A nanobody against the helix-turn-helix activator RhaS, one mutation at a time

Picture an arginine on a helix, with a second arginine one turn before it. That pair is the most distinctive feature of the site we will discuss, because two positive charges side by side invite a negative partner. Just after the helix comes a loop with a glycine, a glutamine and a proline, which offers backbone and a flat surface but little side chain.

The target is RhaS, a bacterial transcriptional activator that switches on genes for using the sugar rhamnose. The structures and the outcomes in this talk were all computed; nobody measured an affinity.

The target sequence: MTDSHAQRVARAVALLRTRFAEPVRIEALAKAAGMSLSAFHVHFRSITSLTPLQFQKQLRLIEARRRMLSLGEAISDAAYAVGYESVPQFTREYGRMFGQPPARDVREARARMNAAAA

The binder was a nanobody, and its starting sequence was: QVQLQESGGGLVQPGGSLRLSCAASGSVSGINIRGWYRQPPGKQREWVATIWKGGSTDYADSVKGRFAISRDNAKNTVYLQMNDLKPEDTAVYYCNAEAFFNISWGQGTQVTVSS

Predicted starting complex, target first:
């Protein structure tokens, strides 16, 4: 039985979902999908609407936000936990995705919790 | 893609004011960060001001209290109000727009502050 492109890309996505906090080589993702590097880039984008790097950044930023807002982790700790080496870079990329910097997001979340408790 | 056009540069005396504008067109819906940068003569481009989609603003220390970034979302335009201008503010001013996938830059507008 020949796997569809979607089934093959799904294997690469599964690898990313478990290892997004680590440096992940595109070659390893293509191998997980059973594709050449060029075919992998085309089909990954066609199926997910993102490049593999964009997909990884999305996973990192979503998890960092969960750590900060749900678990109360410090901004720098959350950034490092998801694989960033630079808090300024994390802050800028977080803002590109969520529309405000992490510190503002945390402050607003705390304000909402305080208002609800009143 | 996003196209950015700056305007409002010019020659001004120390202590004067200028307002720069940066109109965005094209695929603007994904833009979450707008900013102003400047490149002084013979120096590298440096950050000036940022406005986040959520409305927060940040400024470089050298311009804080003198410059104000603002926006008009209906026109997809950001502004930089520059007050109490000094010769050190002389530079080409660039706006940028940052989306999750890409960063776009304008062509720049010259601001010259001379006595």
């Amino acid at each position: 039985m020949t796997d569809s492109h979607a089934q093959r890309v799904a294997r690469a996505v599964a690898l990313l979902r478990t290892r997004f906090a680590e440096p992940v080589r595109i070659e390893a993702l293509a191998k997980a999908a059973g594709m050449s590097l060029s075919a992998f880039h085309v089909h990954f984008r066609s199926i997910t609407s993102l490049t593999p790097l964009q997909f990884q950044k999305q996973l990192r930023l979503i998890e960092a936000r969960r750590r900060m807002l749900s678990l109360g982790e410090a901004i720098s700790d959350a950034a490092y936990a998801v694989g960033y080496e630079s808090v300024p870079q994390f802050t800028r990329e977080y803002g590109r995705m969520f529309g405000q910097p992490p510190a503002r997001d945390v402050r607003e979340a705390r304000a909402r919790m305080n208002a609800a408790a009143a | 893609q996003v196209q950015l056009q700056e305007s409002g540069g010019g020659l001004v005396q120390p202590g004067g004011s200028l307002r720069l504008s940066c109109a965005a067109s094209g695929s603007v819906s994904g833009i979450n960060i707008r900013g102003w940068y400047r490149q002084p003569p013979g120096k590298q481009r440096e950050w000036v001001a940022t406005i986040w989609k959520g409305g927060s603003t940040d400024y470089a220390d050298s311009v804080k209290g003198r410059f104000a970034i603002s926006r008009d979302n209906a026109k997809n335009t950001v502004y930089l109000q520059m007050n109490d201008l000094k010769p050190e503010d002389t530079a080409v001013y660039y706006c940028n727009a940052e989306a999750f996938f890409n960063i776009s830059w304008g062509q720049g507008t010259q601001v010259t502050v001379s006595s």

Residues are numbered sequentially along each chain. The arginine pair is R92 and R96 on the target. In the starting model, the binder's E98, in CDR3, made salt bridges with both. N32 and I33 in CDR1 also lay against R96. From CDR2, W52 covered the target's G95, G99, Q100 and P101, K53 and G54 paired backbone to backbone with G99, and S56 hydrogen-bonded to R104. The rest of CDR3 reached further: F100 to K57, Q58 and M97, F101 to L50 and Q54, and I103 to R96. This was the first incumbent.

The first design carried the mutation K53L, in CDR2. It scored far below the incumbent, which stayed in place. K53 had rested on the target's G99 and shared a backbone hydrogen bond with it; with L53, the model no longer placed the binder with confidence. Leucine has a backbone too, so the old contacts don't fully explain the drop. Losing the lysine's charge may have mattered.

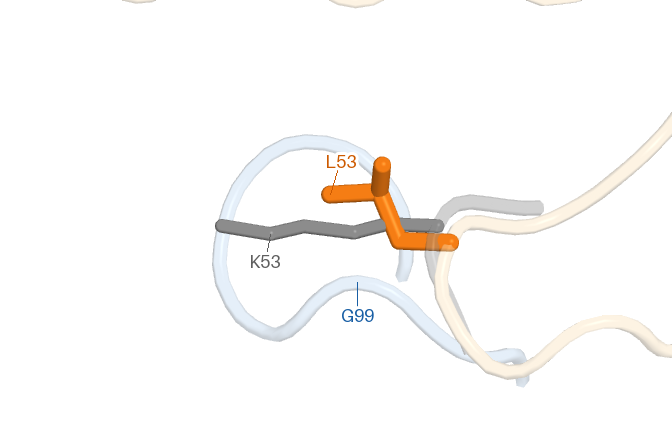
K53L, laid onto the earlier design's pose, with the old side chain in gray, the new one in orange and the target's G99 in blue. Dashes in these pictures mark polar contacts in a single prediction; the discussion ignores those that don't recur across predictions.

The second design paired two CDR3 mutations, A99E and F101L. It was computed to be much less favorable, and the incumbent was kept. A99 had made only slight contact with the target's R96, while F101 had sat against L50 and Q54. Neither new residue had a trustworthy position. The smaller, non-aromatic leucine probably filled less space, but the pair can't tell us which mutation did the harm.

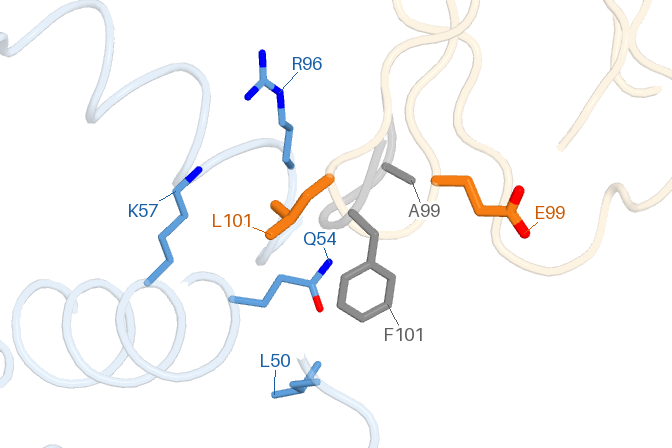
F101L and A99E, laid onto the earlier design's pose, near the target's L50, Q54, K57 and R96.

Next, K53H in CDR2 was combined with F100W in CDR3. In silico, this design underperformed the incumbent by a wide margin and was dropped. K53 had met G99, and F100 had touched the target's K57, Q58 and M97. The model could not settle on a reliable placement for the new pair. Tryptophan's extra bulk may have been hard to fit, though H53 could equally be to blame.

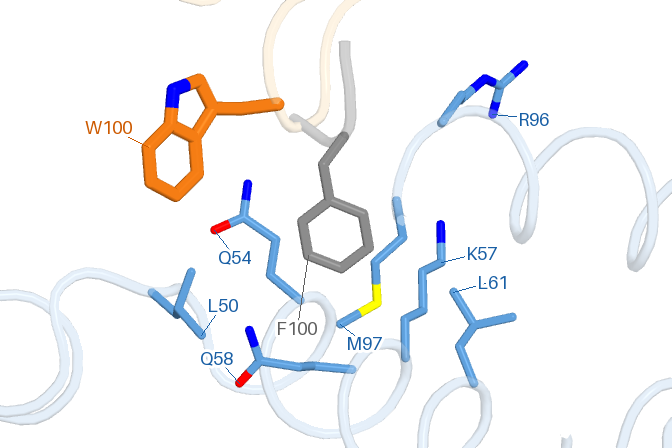
F100W, laid onto the earlier design's pose, with the target's L50, Q54, K57, Q58, L61, R96 and M97.

The fourth design joined S56R in CDR2 to E98L in CDR3. The modelled interaction got much weaker, so the incumbent remained. S56 had hydrogen-bonded to the target's R104, and E98 had bridged R92 and R96. Once both were replaced, the binding pose became uncertain. The likely reason is charge: one mutation set an arginine near an arginine, and the other removed the acid that answered two more.

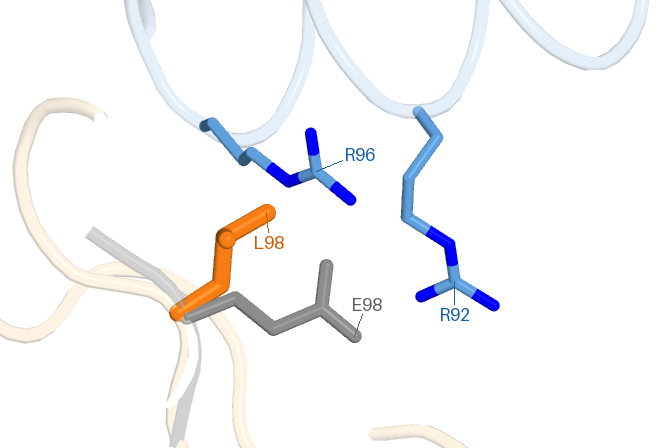
E98L, laid onto the earlier design's pose, with the target's R92 and R96.

E98 changed again in the following design, this time as E98K alongside its neighbor's mutation, A99M. The result scored far below the incumbent and was not carried forward. The salt bridges from E98 to R92 and R96 were the contacts at stake, with A99 only grazing R96. No dependable pose came back. A lysine facing two arginines should repel them, although M99 came along and its share is unknown.

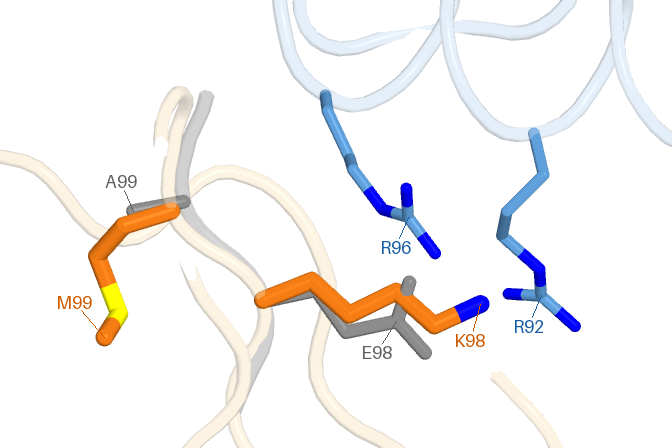
E98K and A99M, laid onto the earlier design's pose, with the target's R92 and R96.

Then came A99V with F100Q, both in CDR3. This design was computed to be far less favorable, and the incumbent held. F100 had rested on the target's K57, Q58 and M97, and A99 had made little contact of its own. The new side chains could not be located confidently. Glutamine is polar and probably suits M97 poorly, but V99 was not tested apart from it.

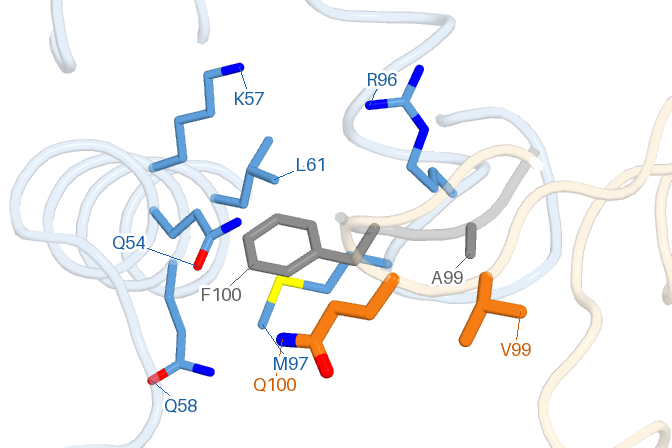
F100Q and A99V near the target's Q54, K57, Q58, L61, R96 and M97.

The seventh design made a single, gentler mutation at the same CDR3 position, F100Y. It scored below the incumbent, by a plain rather than a large margin, and was set aside. Here the new contacts could be read: Y100 hydrogen-bonded to the backbone of the target's Q58 and still touched Q58 and M97, but no longer rested on K57. The added polar group gained a hydrogen bond, yet that apparently did not repay its cost in this greasy spot.

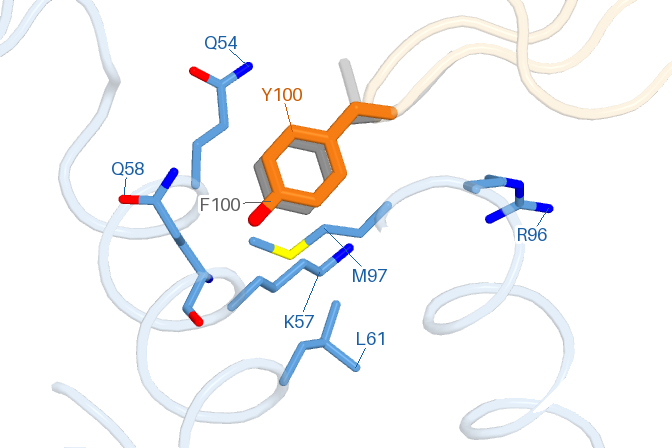
F100Y with the target's Q54, K57, Q58, L61, R96 and M97.

The next design mutated both ends of the interface, with I33S in CDR1 and F101L in CDR3. The modelled interaction weakened greatly, and the incumbent stayed. I33 had lain against the target's R92, G95 and R96, and F101 against L50 and Q54. Neither replacement kept a well-defined place. Both mutations shrank a hydrophobic side chain, which probably left the surface less well covered, but the two effects can't be separated.

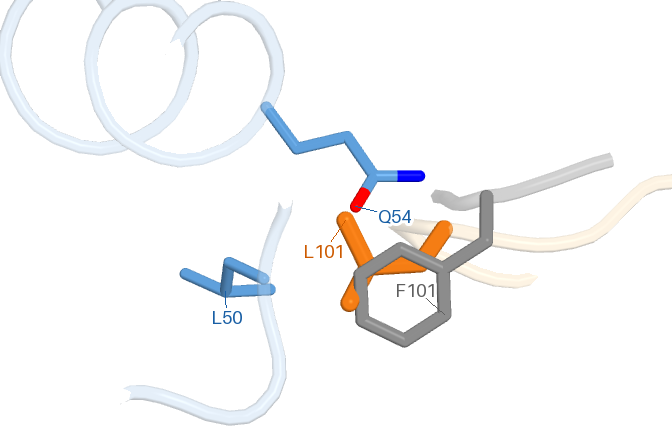
F101L with the target's L50 and Q54.

After that, W52L was tried alone in CDR2. It underperformed in silico by a large margin, and the incumbent was retained. W52 had spread over the target's G95, G99, Q100 and P101, and L52 gave no reliable pose in its stead. A likely reason is that leucine lacks the broad aromatic face that suits glycine and proline.

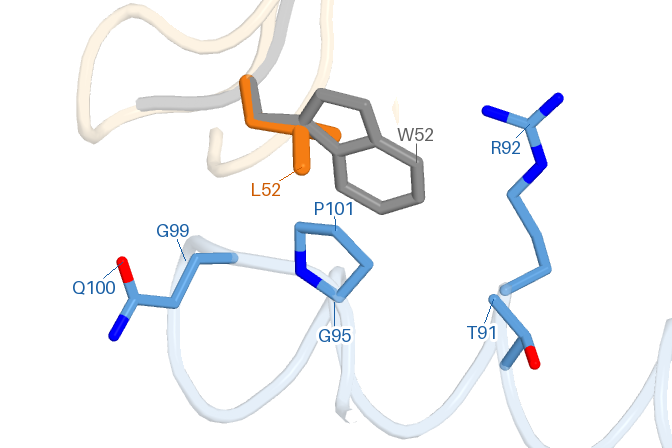
W52L, laid onto the earlier design's pose, with the target's T91, R92, G95, G99, Q100 and P101.

I103Y, near the end of CDR3, was the only mutation in the tenth design. It was computed to be much less favorable than the incumbent, which stood. I103 had rested against the target's R96, and the model was not sure where Y103 would go. Tyrosine is larger and more polar than isoleucine, so it may simply not have fitted there.

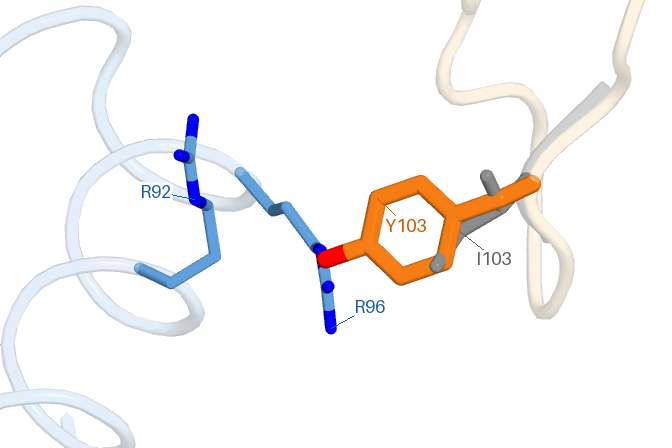
I103Y, laid onto the earlier design's pose, with the target's R92 and R96.

The next design coupled N32F in CDR1 with K53D in CDR2. It scored far below the incumbent and went no further. The side chain of N32 had hydrogen-bonded to the backbone of the target's R96, while K53 had met G99. With both replaced, confidence in the pose was gone. Phenylalanine cannot make the asparagine's side-chain hydrogen bond, which may be part of the answer; D53 may be the rest.

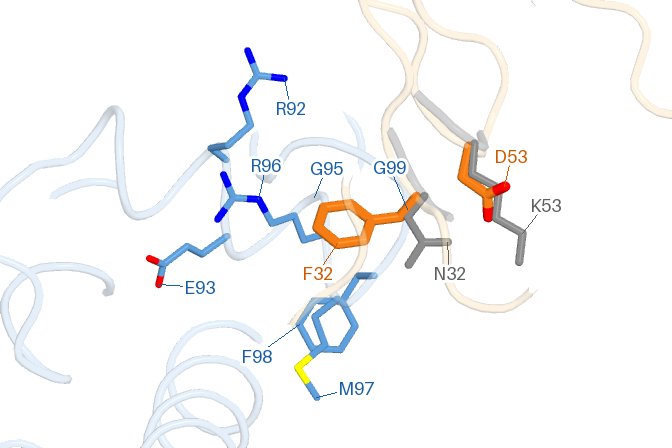
N32F and K53D, laid onto the earlier design's pose, with the target's R92, E93, G95, R96, M97, F98 and G99.

I33S returned in the twelfth design, now with S56W in CDR2. Again the modelled interaction got much weaker, and the incumbent survived. I33 had covered part of the target's R92, G95 and R96, and S56 had hydrogen-bonded to R104. Neither contact could be confirmed afterwards. Serine offers less hydrophobic surface than isoleucine, and tryptophan is far bulkier than serine, so either could have hurt.

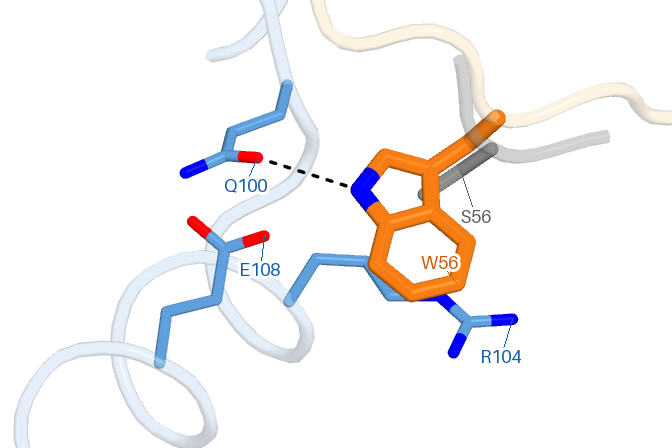
S56W with the target's Q100, R104 and E108.

The design after that went back to position 52 with W52Y alone. It outperformed the incumbent in silico and replaced it. Y52 touched the same four target residues as W52: G95, G99, Q100 and P101. The backbone hydrogen bond between K53 and G99 was even lost, so the contacts don't explain the gain. What we can say is that tyrosine kept an aromatic ring where leucine had not, in a smaller side chain.

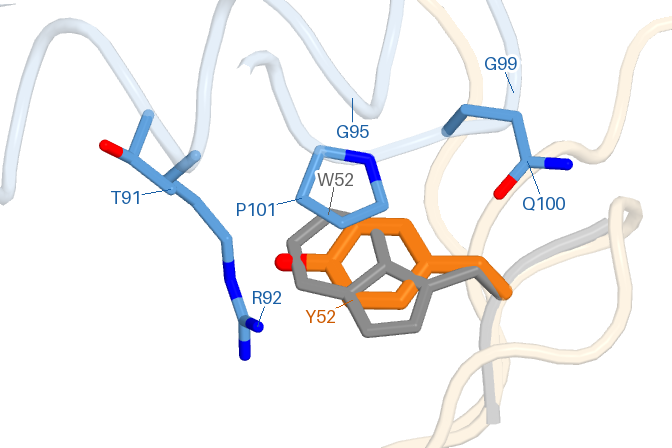
W52Y with the target's T91, R92, G95, G99, Q100 and P101.

On this new incumbent, one design combined T57I in CDR2 with F100I in CDR3. It scored above the incumbent, and both mutations were carried forward. Position 57 had no steady contact with the target before or after. F100 had touched K57, Q58, L61 and M97, whereas I100 kept only M97, and the neighboring F101 now reached Q58. Perhaps a compact hydrophobic residue was enough beside M97, but the two mutations were never separated.

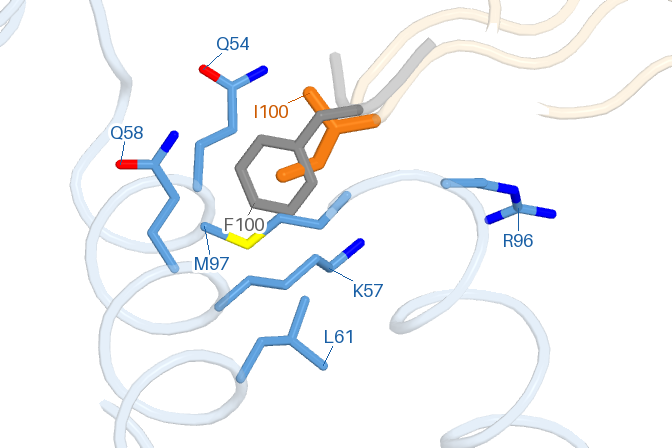
F100I with the target's Q54, K57, Q58, L61, R96 and M97.

F101T followed, alone in CDR3. This design was computed to be far less favorable, so the incumbent kept its place. F101 had by then been resting on the target's L50, Q54, K57 and Q58; T101 only brushed L50 and Q54. The small side chain probably could not cover the area that the phenylalanine had filled.

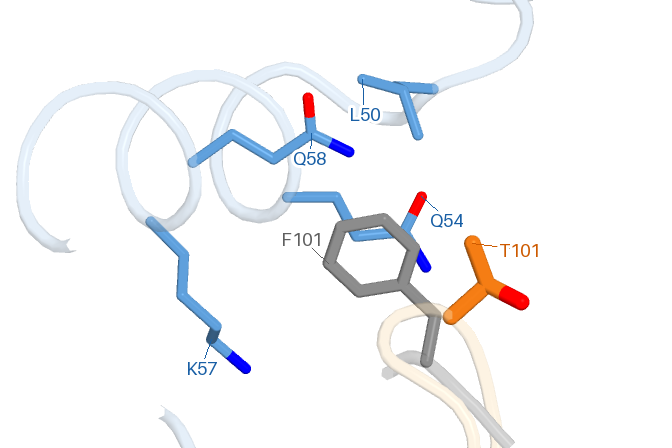
F101T with the target's L50, Q54, K57 and Q58.

The next design put G54D in CDR2 together with F101Y in CDR3. In silico it fell far short of the incumbent and was discarded. G54 had paired with G99 through the backbone, and F101 had covered L50, Q54, K57 and Q58. The model gave no firm position to either new residue. Aspartate adds bulk and charge where glycine had neither, which may have disturbed the loop, though Y101 might also have contributed.

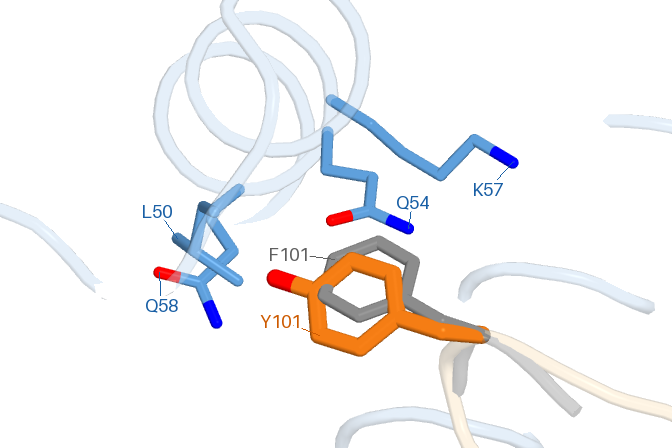
F101Y, laid onto the earlier design's pose, with the target's L50, Q54, K57 and Q58.

K53T then tested CDR2 once more, on its own. The modelled interaction got much weaker, and the incumbent remained. K53 had only skimmed the target's G99 by this stage, and T53 had no steady contact at all. The whole pose moved, and the hydrogen bond from the binder's T50 to R92 disappeared. So small a direct contact doesn't account for so large a drop; the shift in pose is the better clue.

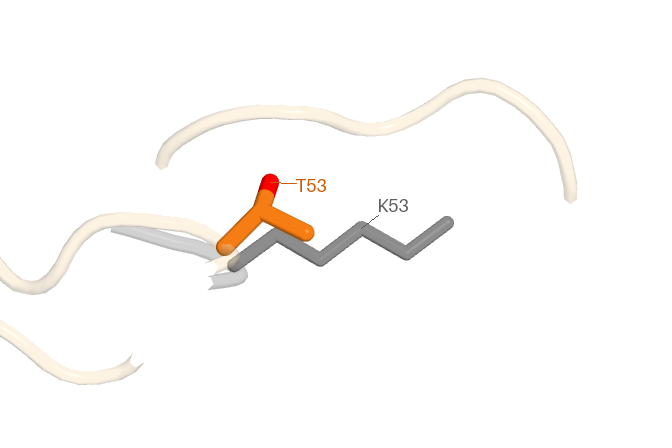
K53T, with the old binder laid onto the new pose and no target residue close enough to be drawn.

The last design carried N32L in CDR1. It scored far below the incumbent, which therefore stood. The side chain of N32 had been hydrogen-bonding to the backbone of both R96 and M97; with L32, no pose could be trusted. Leucine is similar in size but cannot form those hydrogen bonds, which is the likely reason.

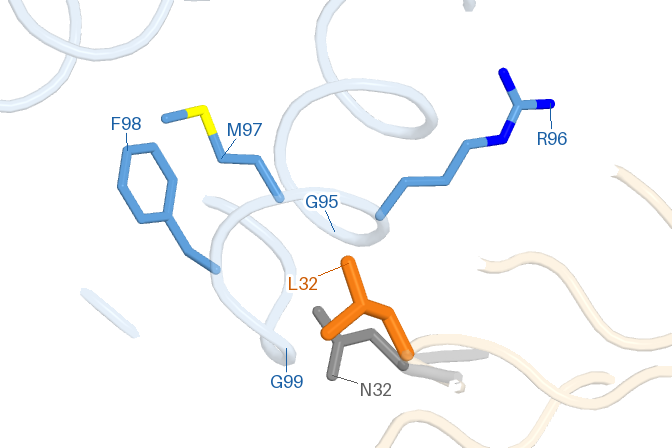
N32L, laid onto the earlier design's pose, with the target's G95, R96, M97, F98 and G99.

The overall best was therefore the design with W52Y, T57I and F100I, computed to be far more favorable than the start, with moderate confidence in its interface. Its sequence: QVQLQESGGGLVQPGGSLRLSCAASGSVSGINIRGWYRQPPGKQREWVATIYKGGSIDYADSVKGRFAISRDNAKNTVYLQMNDLKPEDTAVYYCNAEAIFNISWGQGTQVTVSS

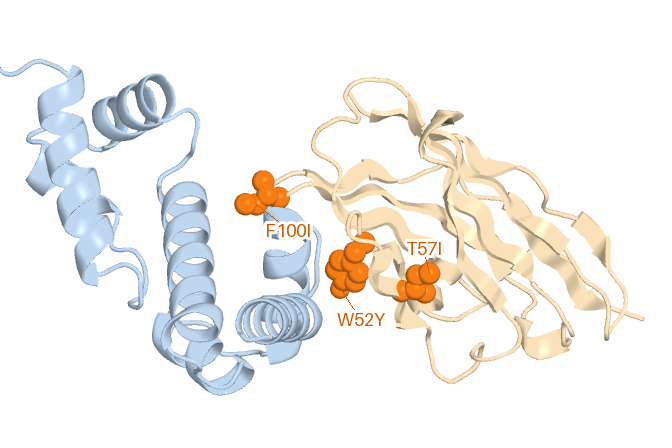
The whole final complex, with the target in pale blue, the binder in pale orange and the changed side chains as orange spheres.

What does this target want from a binder? The predictions favor an acid at position 98 to answer R92 and R96; leucine and lysine both failed there, though always in company. They favor asparagine at 32, whose side chain reaches the backbone of R96 and M97, and an aromatic residue at 52 over the glycine and proline surface, with tyrosine ahead of tryptophan and leucine poor. Position 101 favors phenylalanine: threonine failed alone, and leucine and tyrosine failed in pairs. Position 100 seems to want a hydrophobic side chain without added polarity, and isoleucine did well there alongside T57I. Isoleucine looks best kept at 103, and probably at 33. Lysine at 53 is worth keeping although its contact is slight, since every replacement scored far lower. Small residues at 54 and 56 also look safer, on paired evidence only. Above all, the predictions advise against putting positive charge near the arginines or trimming the hydrophobic side chains that cover the helix.